Side-chain changes in a minibinder against a Microbacterium PemK/MazF family toxin

The starting design was a 70-residue minibinder that laid two helices against a type II toxin-antitoxin system PemK/MazF family toxin from Microbacterium. All structures and binding effects described here were predicted by models and are not experimental findings.

Target sequence: MTVPIRLGGLYWVPDSAVSLPPRTLKERTLHPKRPFLVISNDEVNTAEEWPIVLGFPLTTSHDFATSFCVKLERGVCPLPEECWVQVPLLQPLAKTKLVEYVGPLAANFVEEVKLKLVTYTDNLS

Starting design: GMSLAELLQKIFERNIKVYYEKLMKKAKTPEDKKIVEKLIEKWKKKEGKPLDELEDFEKKFKKKLKKKKQ

Folding the sequences together gives this model.
Amino acid sequence: MTVPIRLGGLYWVPDSAVSLPPRTLKERTLHPKRPFLVISNDEVNTAEEWPIVLGFPLTTSHDFATSFCVKLERGVCPLPEECWVQVPLLQPLAKTKLVEYVGPLAANFVEEVKLKLVTYTDNLS
Amino acid sequence: GMSLAELLQKIFERNIKVYYEKLMKKAKTPEDKKIVEKLIEKWKKKEGKPLDELEDFEKKFKKKLKKKKQ
């Protein structure tokens, strides 16, 4: 059966399925999987004819944490390390790439992510 | 107003500028700067095609939603 997809859900996704900026002058190290936070609404998430979600990759690299990322300290969600939600990297992802449900992100963090997204997008011209 | 594809394109354009600047601060030699240009261009190519395809999906999806609500 398909993985249930919901707003605020964290999912393991193949690392290769995520669009990530270059971080150093070297090719980045490949990982087998990466956490991804879904932020699309549940009407979209449950619509069979709509093949994508919107969301953000997570990273453990402090070097790319910015004021627009949301820090998740160790123990905040069922992930083994502290990480950052990379709000500036909002992107579409095929629903078929959501391999395994990790768990829900707590509502207060989801609201912080939404606020930072609004702030980040207010200055687009 | 702005379609989903347009929003994501503008976010991507901003990100290009931000990450280009960050990487150029790490570039110490002319060879490093060439590497930065190559990496950024590779990233641009990866992102452009999916955004066009998303615009097409968005149009089709909106039509299907209107039919279901009727």

Helix 1 rested on target Leu90, Pro92, Tyr120, Thr121 and Leu124. Both helices met the target loop from Val18 to Glu27, and helix 2 continued past target Glu49 to Ile52. Each design was compared with the baseline, the best design up to that point. Residues below belong to the binder unless assigned to the target.

(1) Pro50Ile was predicted to make the binder more potent than the starting design. Pro50, in helix 2, had no steady contact, whereas isoleucine packed on target Pro92, although Leu54 drew back from target Ile52 and Pro92. The benefit probably came from added nonpolar contact, the removal of a helix-disrupting proline, or both. This design became the baseline.

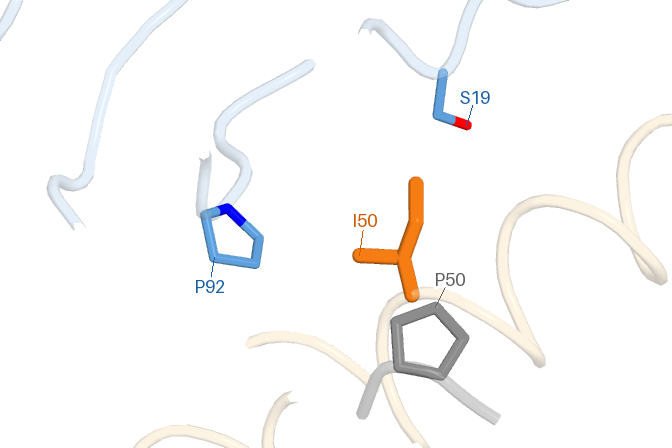
Pro50Ile beside target Ser19 and Pro92, with the old side chain in gray, the new one in orange and target residues in blue. Only one of the repeated predictions is pictured each time, with dashes for its possible hydrogen bonds; the discussion ignores those that don't recur across predictions.

(2) The modeled complex suggested that Glu6Lys + Leu54Phe + Phe57Glu tightened binding. Leu54 had only grazed target Ile52 and Pro92, while the larger phenylalanine packed on both and on target Trp50. Glu57 kept its predecessor's contacts with target Pro51 and Ile52, and position 6 had no steady contact in either form. Better filling at 54 was a plausible cause, though it was not isolated. All three changes entered the baseline.

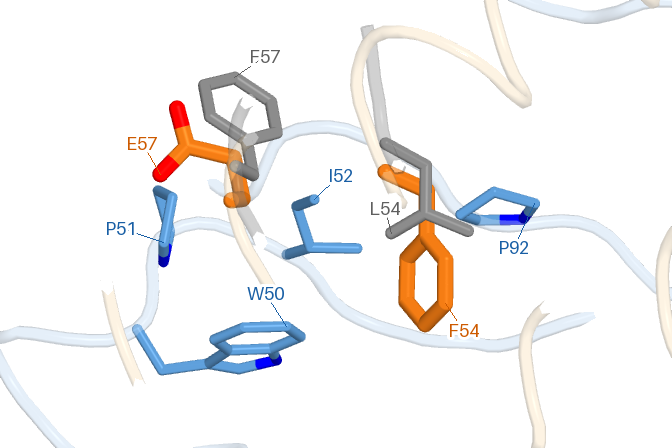
Phe57Glu and Leu54Phe with target Trp50, Pro51, Ile52 and Pro92.

(3) Leu8Pro + Lys10Leu + Ile50Leu pushed predicted binding sharply downward. Leu8 had packed on target Leu90 and Pro92, Lys10 on target Leu124, and Ile50 on target Ser19 and Pro92. The variant could not be placed reliably, so its contacts were unknown. Proline may have distorted helix 1, but the two new leucines could also have contributed.

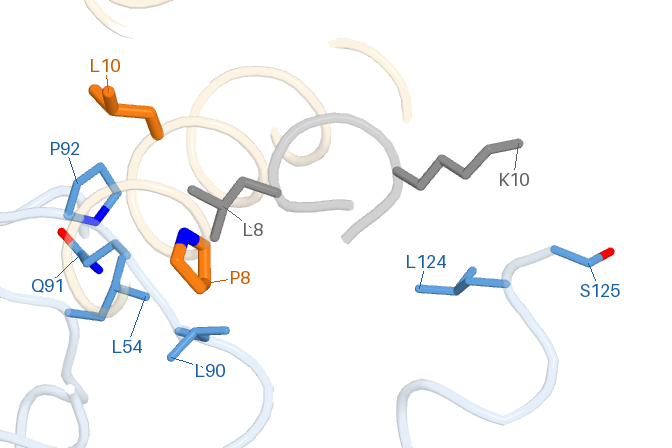
Leu8Pro and Lys10Leu, laid onto the baseline pose, near target Leu90, Pro92 and Leu124.

(4) For Leu8Ile + Leu23Trp + Glu57Leu, the prediction was a large impairment. Ile8 lost the packing on target Leu90 and only brushed target Leu54 and Pro92, suggesting that its branched shape fitted poorly. Trp23 added contacts with target Leu25 and Phe64 and a hydrogen bond to the target Pro22 backbone, while Leu57 preserved the existing contacts. Lys26 lost its hydrogen bond to the target Arg23 backbone, and Lys42 its salt bridge to target Glu27.

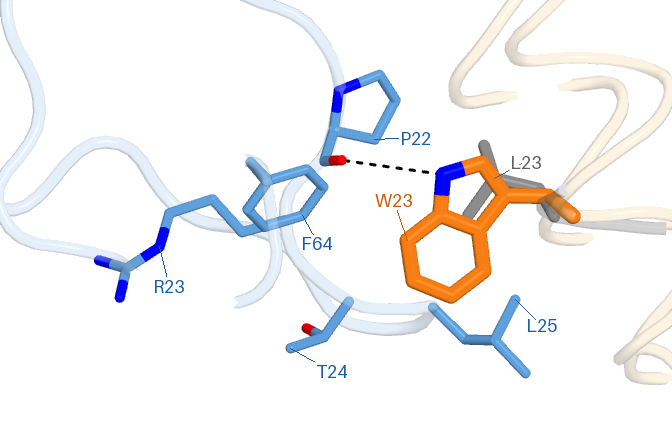
Leu23Trp with target Pro22, Arg23, Thr24, Leu25 and Phe64.

(5) Lys22Glu + Leu39Lys + Lys46Ser was expected to leave the binder less potent. Glu22 gave up the packing on target Phe64, and the short Ser46 lost lysine's hydrogen bonds to the backbone of target Ser16 and Val18. Lys39 stayed on target Pro22 and Leu25 and bonded to the target Lys26 backbone, but placed a charge against nonpolar residues. The Lys42 salt bridge also disappeared, leaving several possible causes.

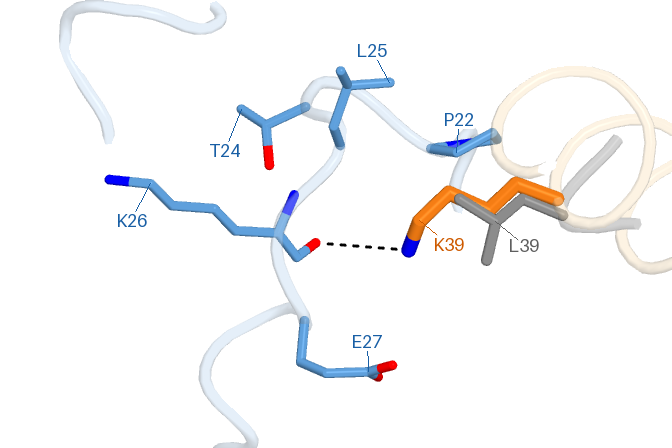
Leu39Lys with target Pro22, Leu25, Lys26 and Glu27.

(6) In the modeled complex, Ile11Leu left binding about the same. Both side chains packed on target Leu90 and Leu124, and leucine exchanged target Thr121 for Tyr120. This nonpolar site appeared to accept either shape. The baseline kept isoleucine.

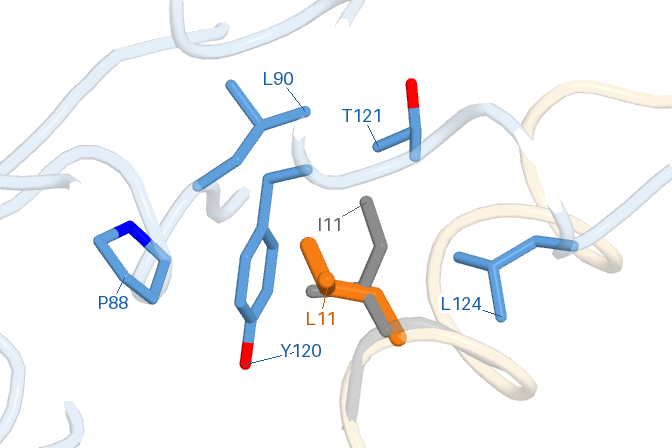
Ile11Leu among target Leu90, Tyr120, Thr121 and Leu124.

(7) Arg14Tyr + Lys22Trp + Leu39Gln moved predicted binding downward. Tyr14 packed on target Tyr120 and Leu124 but lacked arginine's hydrogen bond to the target Tyr120 backbone. Trp22 lay on target Arg23 instead of Phe64. Gln39 bonded to the target Thr24 backbone but left target Leu25 and Glu27. As in design 5, a polar residue at 39 accompanied a decline without being its proven cause.

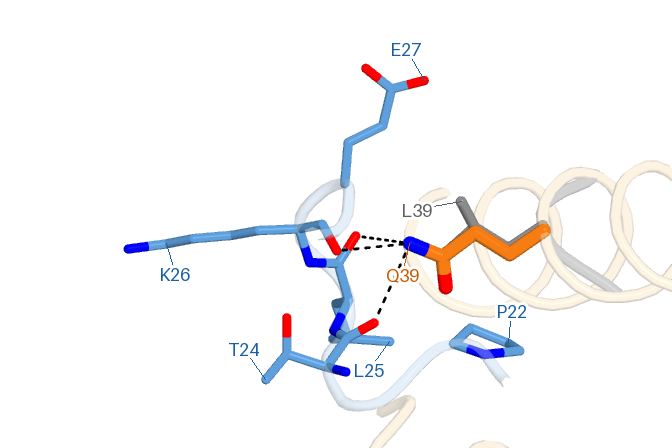
Leu39Gln with target Pro22, Thr24, Leu25 and Glu27.

(8) Leu7Phe + Ile11Leu + Glu47His gave a probable improvement in the model. Phe7 extended the packing from target Thr121 to Leu124, and His47 kept the hydrogen bond to target Ser19 while also packing against it. Leu11 sat as in design 6, where it was neutral alone, so the gain more likely involved one or both rings. All three changes were carried into the baseline.

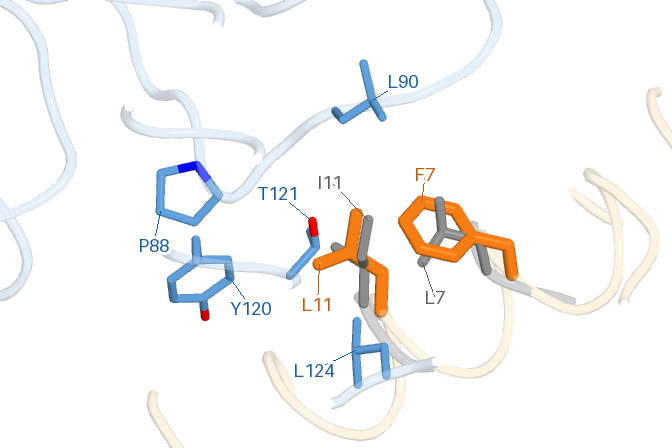
Ile11Leu and Leu7Phe with target Leu90, Tyr120, Thr121 and Leu124.

(9) Val36Ala was predicted to leave the binder about equally potent. Valine and alanine each only skimmed target Leu25, so shortening this helix 2 side chain apparently sacrificed little. The change was not kept.

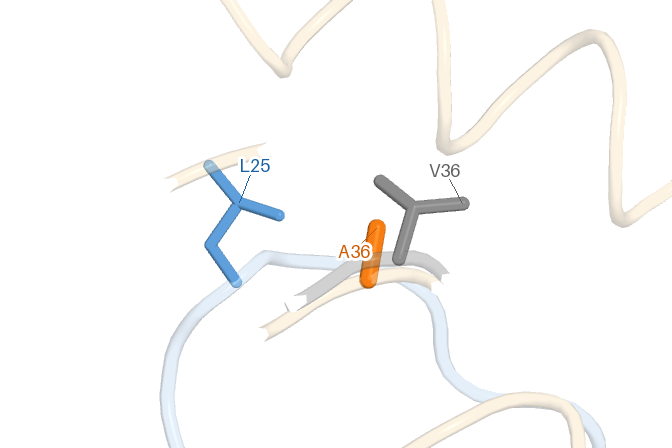
Val36Ala near target Leu25.

(10) The model suggested that Met2Phe + Tyr19Trp + Lys22Asp did not appreciably alter binding. Phe2 lost methionine's contact with target Ser125. Trp19 stayed on target Pro21 and traded target Phe64 for Leu89, while Asp22 still packed on target Phe64. These positions seemed tolerant, although opposing effects may have canceled. The baseline stood.

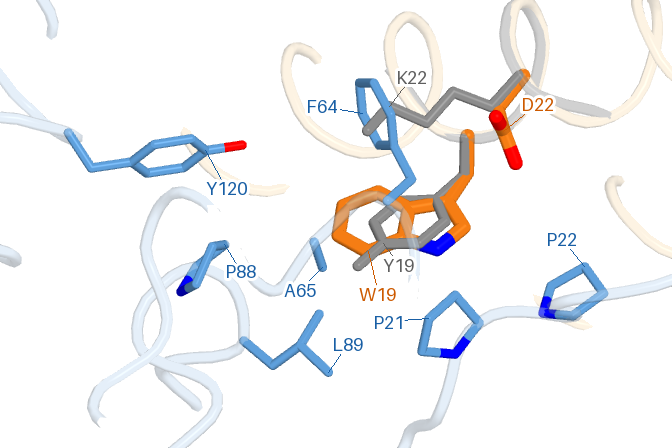
Tyr19Trp and Lys22Asp near target Pro21, Phe64 and Leu89.

(11) Ala27Asp + Asp32Gln + Ile50Thr drove predicted binding far downward. Ala27, in the loop between the helices, had lain at the edge of target Leu25, and Asp32 had packed on it. No dependable binding arrangement emerged for the variant. Threonine may have been too small and polar to replace Ile50 against target Pro92, but the cause remained unresolved.

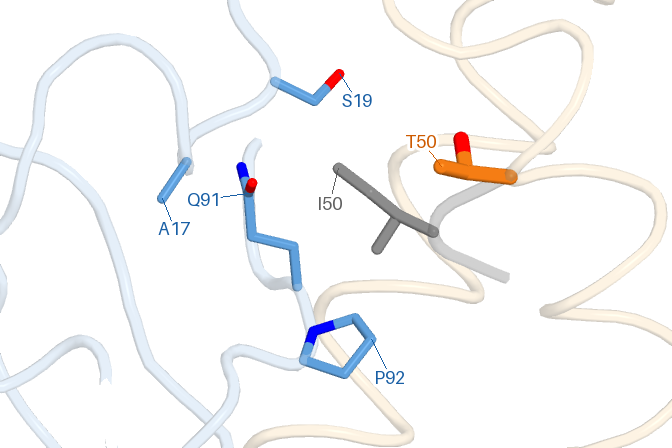
Ile50Thr, laid onto the baseline pose, near target Ser19 and Pro92.

(12) For Val18Ile + Trp43Phe + His47Phe, a severe impairment was computed. Ile18 packed more fully on target Tyr120. Both phenylalanines preserved the packing along the target loop, but neither could hydrogen-bond to target Ser19 as Trp43 and His47 had done. Leaving that hydroxyl without either partner beside nonpolar rings was a plausible source of the loss.

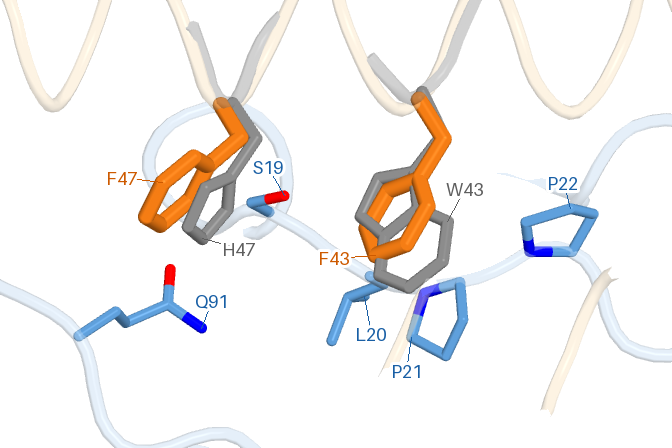
Trp43Phe and His47Phe with target Ser19, Leu20, Pro21 and Pro22.

(13) Phe61Trp was expected to give a binder of similar potency. Both rings packed on target Glu49 and Trp50, and the larger one found no new partner. Phenylalanine was retained.

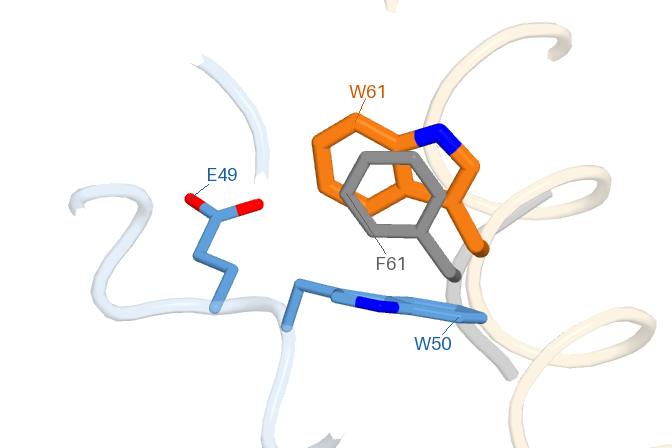
Phe61Trp against target Glu49 and Trp50.

(14) The modeled complex indicated that Ala27Gly + Ile35Phe + His47Gly left binding essentially unchanged. Position 27 remained marginal, and Phe35 added target Lys26 to the existing contact with target Leu25. Gly47 lost the hydrogen bond and packing at target Ser19. That bond therefore seemed dispensable with Trp43 present, unless Phe35 compensated. None of these changes was adopted.

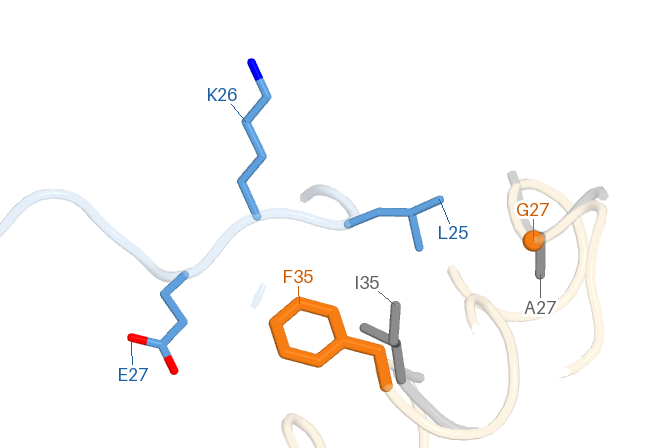
Ile35Phe and Ala27Gly near target Leu25, Lys26 and Glu27.

(15) Phe7Thr + Leu11Trp + Arg14Ile shifted predicted binding downward. Thr7 had no steady hold on target Thr121 or Leu124, and Ile14 lost arginine's hydrogen bonds to target Asn123 and the Tyr120 backbone. Trp11 packed widely, reaching target Leu117, and bonded to the backbone of target Val87 and Pro88. Any benefit from that larger footprint apparently failed to cover the losses on either side.

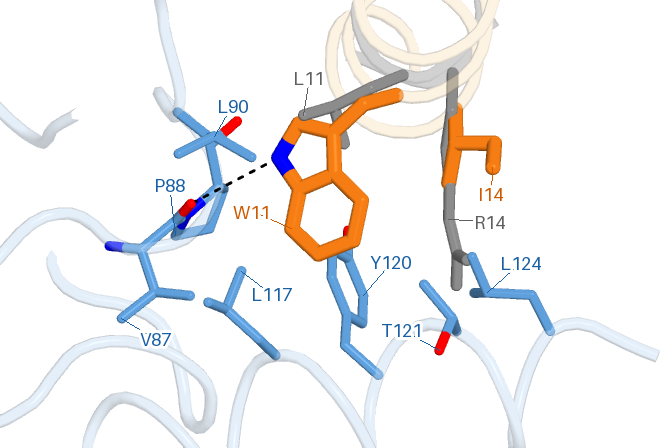
Leu11Trp and Arg14Ile with target Val87, Pro88, Leu90, Leu117, Tyr120 and Leu124.

(16) Leu8Gly + Lys10Val + Lys22Arg produced a probable large impairment in the model. Glycine, which has no side chain and favors helices poorly, abandoned target Leu90 and Pro92. Val10 stayed on target Leu124, while Arg22 left target Phe64 and only brushed target Thr66. Ile50 and Leu51 also came off target Pro92, suggesting that Leu8 helped to seat both helices there.

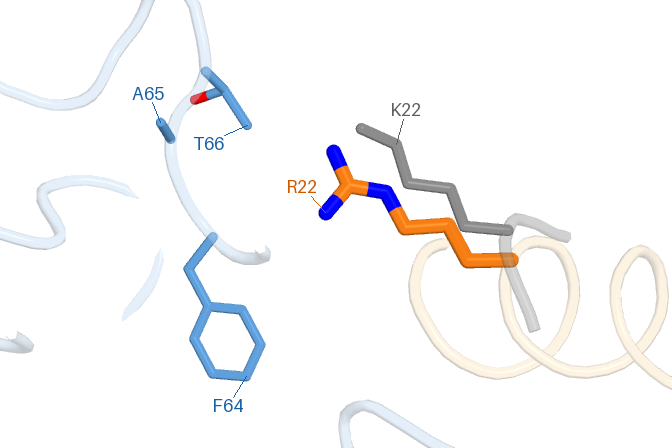
Lys22Arg near target Phe64, Ala65 and Thr66.

(17) Phe7Ala + Lys46Glu + Ile50Tyr was predicted to make the binder much less potent. Ala7 scarcely reached target Leu124, and Glu46, unable to donate hydrogen bonds as lysine had, lost the backbone of target Ser16 and Val18. Tyr50 bonded to the backbone of target Ser16 and Ala17 but no longer packed on target Pro92. Each change removed a baseline contact, so none could be singled out.

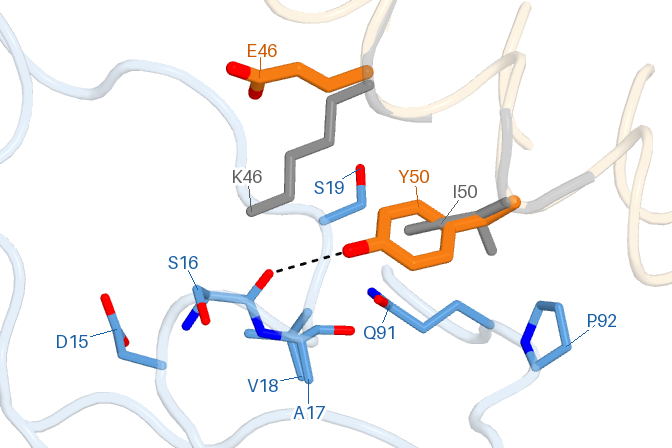
Ile50Tyr and Lys46Glu with target Ser16, Ala17, Val18, Ser19 and Pro92.

(18) Modeling suggested that Phe7Trp neither tightened nor loosened binding appreciably. Tryptophan kept target Thr121 and Leu124 and reached target Leu90, while Leu4 lost its contact with target Leu54. The site seemed to have room for a larger ring without rewarding it, and Phe7 stayed.

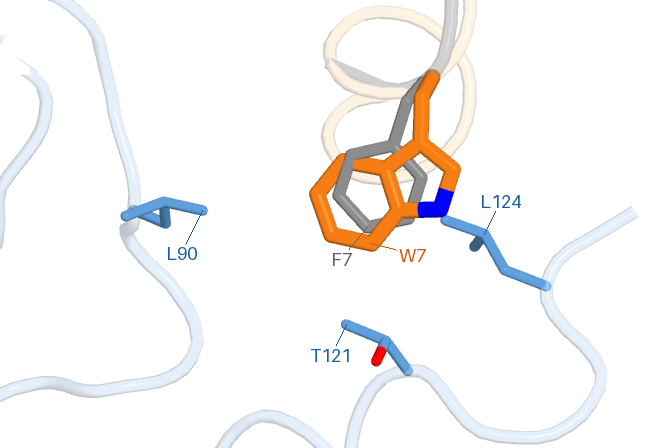
Phe7Trp with target Leu90, Thr121 and Leu124.

(19) Leu11Ala sent predicted binding downward. Alanine still touched target Tyr120 but fell short of target Leu90 and Leu124, and Arg14 lost its hydrogen bond to the target Tyr120 backbone. Together with design 6, this single change suggested that the site needed nonpolar bulk more than an exact shape.

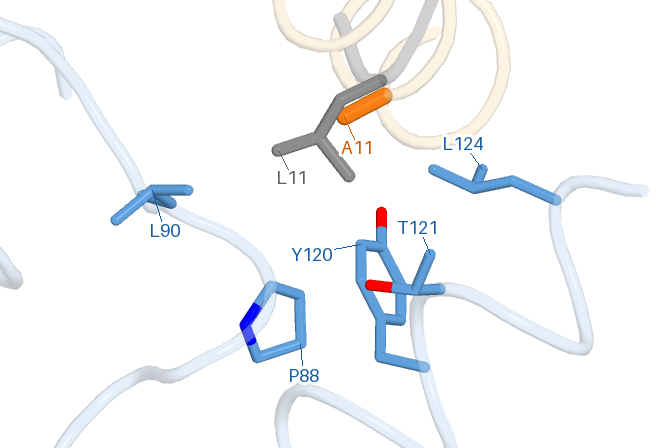
Leu11Ala with target Leu90, Tyr120 and Leu124.

Design 8 was the best overall, with a confidently modeled interface and far better predicted binding than the starting design. It carried Glu6Lys + Leu7Phe + Ile11Leu + Glu47His + Pro50Ile + Leu54Phe + Phe57Glu.

Final design: GMSLAKFLQKLFERNIKVYYEKLMKKAKTPEDKKIVEKLIEKWKKKHGKILDEFEDEEKKFKKKLKKKKQ

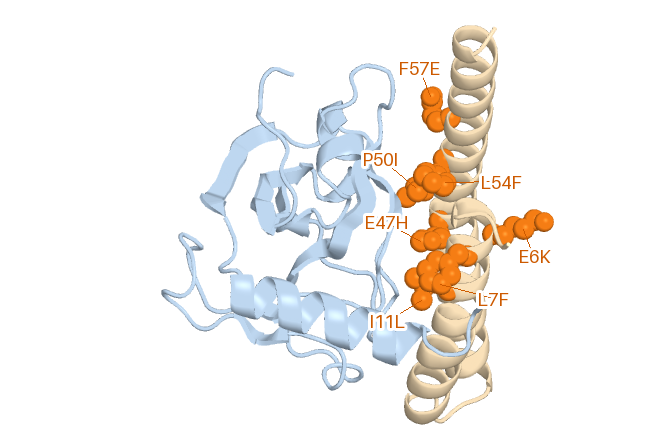
The whole final complex, with the target in pale blue, the binder in pale orange and side chains that differ from the start as orange spheres.

The predictions favored nonpolar coverage of the target surface around Leu90, Pro92 and Leu124. On helix 1, this meant phenylalanine or tryptophan at 7, leucine at 8, and leucine or isoleucine at 11. On helix 2, it meant isoleucine at 50 and phenylalanine at 54, with leucine at 39 against target Pro22 and Leu25. The favored polar contacts came from hydrogen-bond donors: Arg14 to the target Tyr120 backbone, Trp43 to target Ser19, and Lys46 to the backbone of target Ser16 and Val18. Asn15 also bonded to target Pro88 and Tyr120 but was never varied.

The predictions disfavored small residues at 7 and 11, polar residues at 39, loss of the donors at 14 and 46, and phenylalanine at both 43 and 47. Every replacement of Leu8 or Ile50 occurred in a design predicted to bind far more weakly. Except for Leu11Ala, these cautions rested on combined changes. Enlarging the rings at 7 or 61 brought no predicted gain.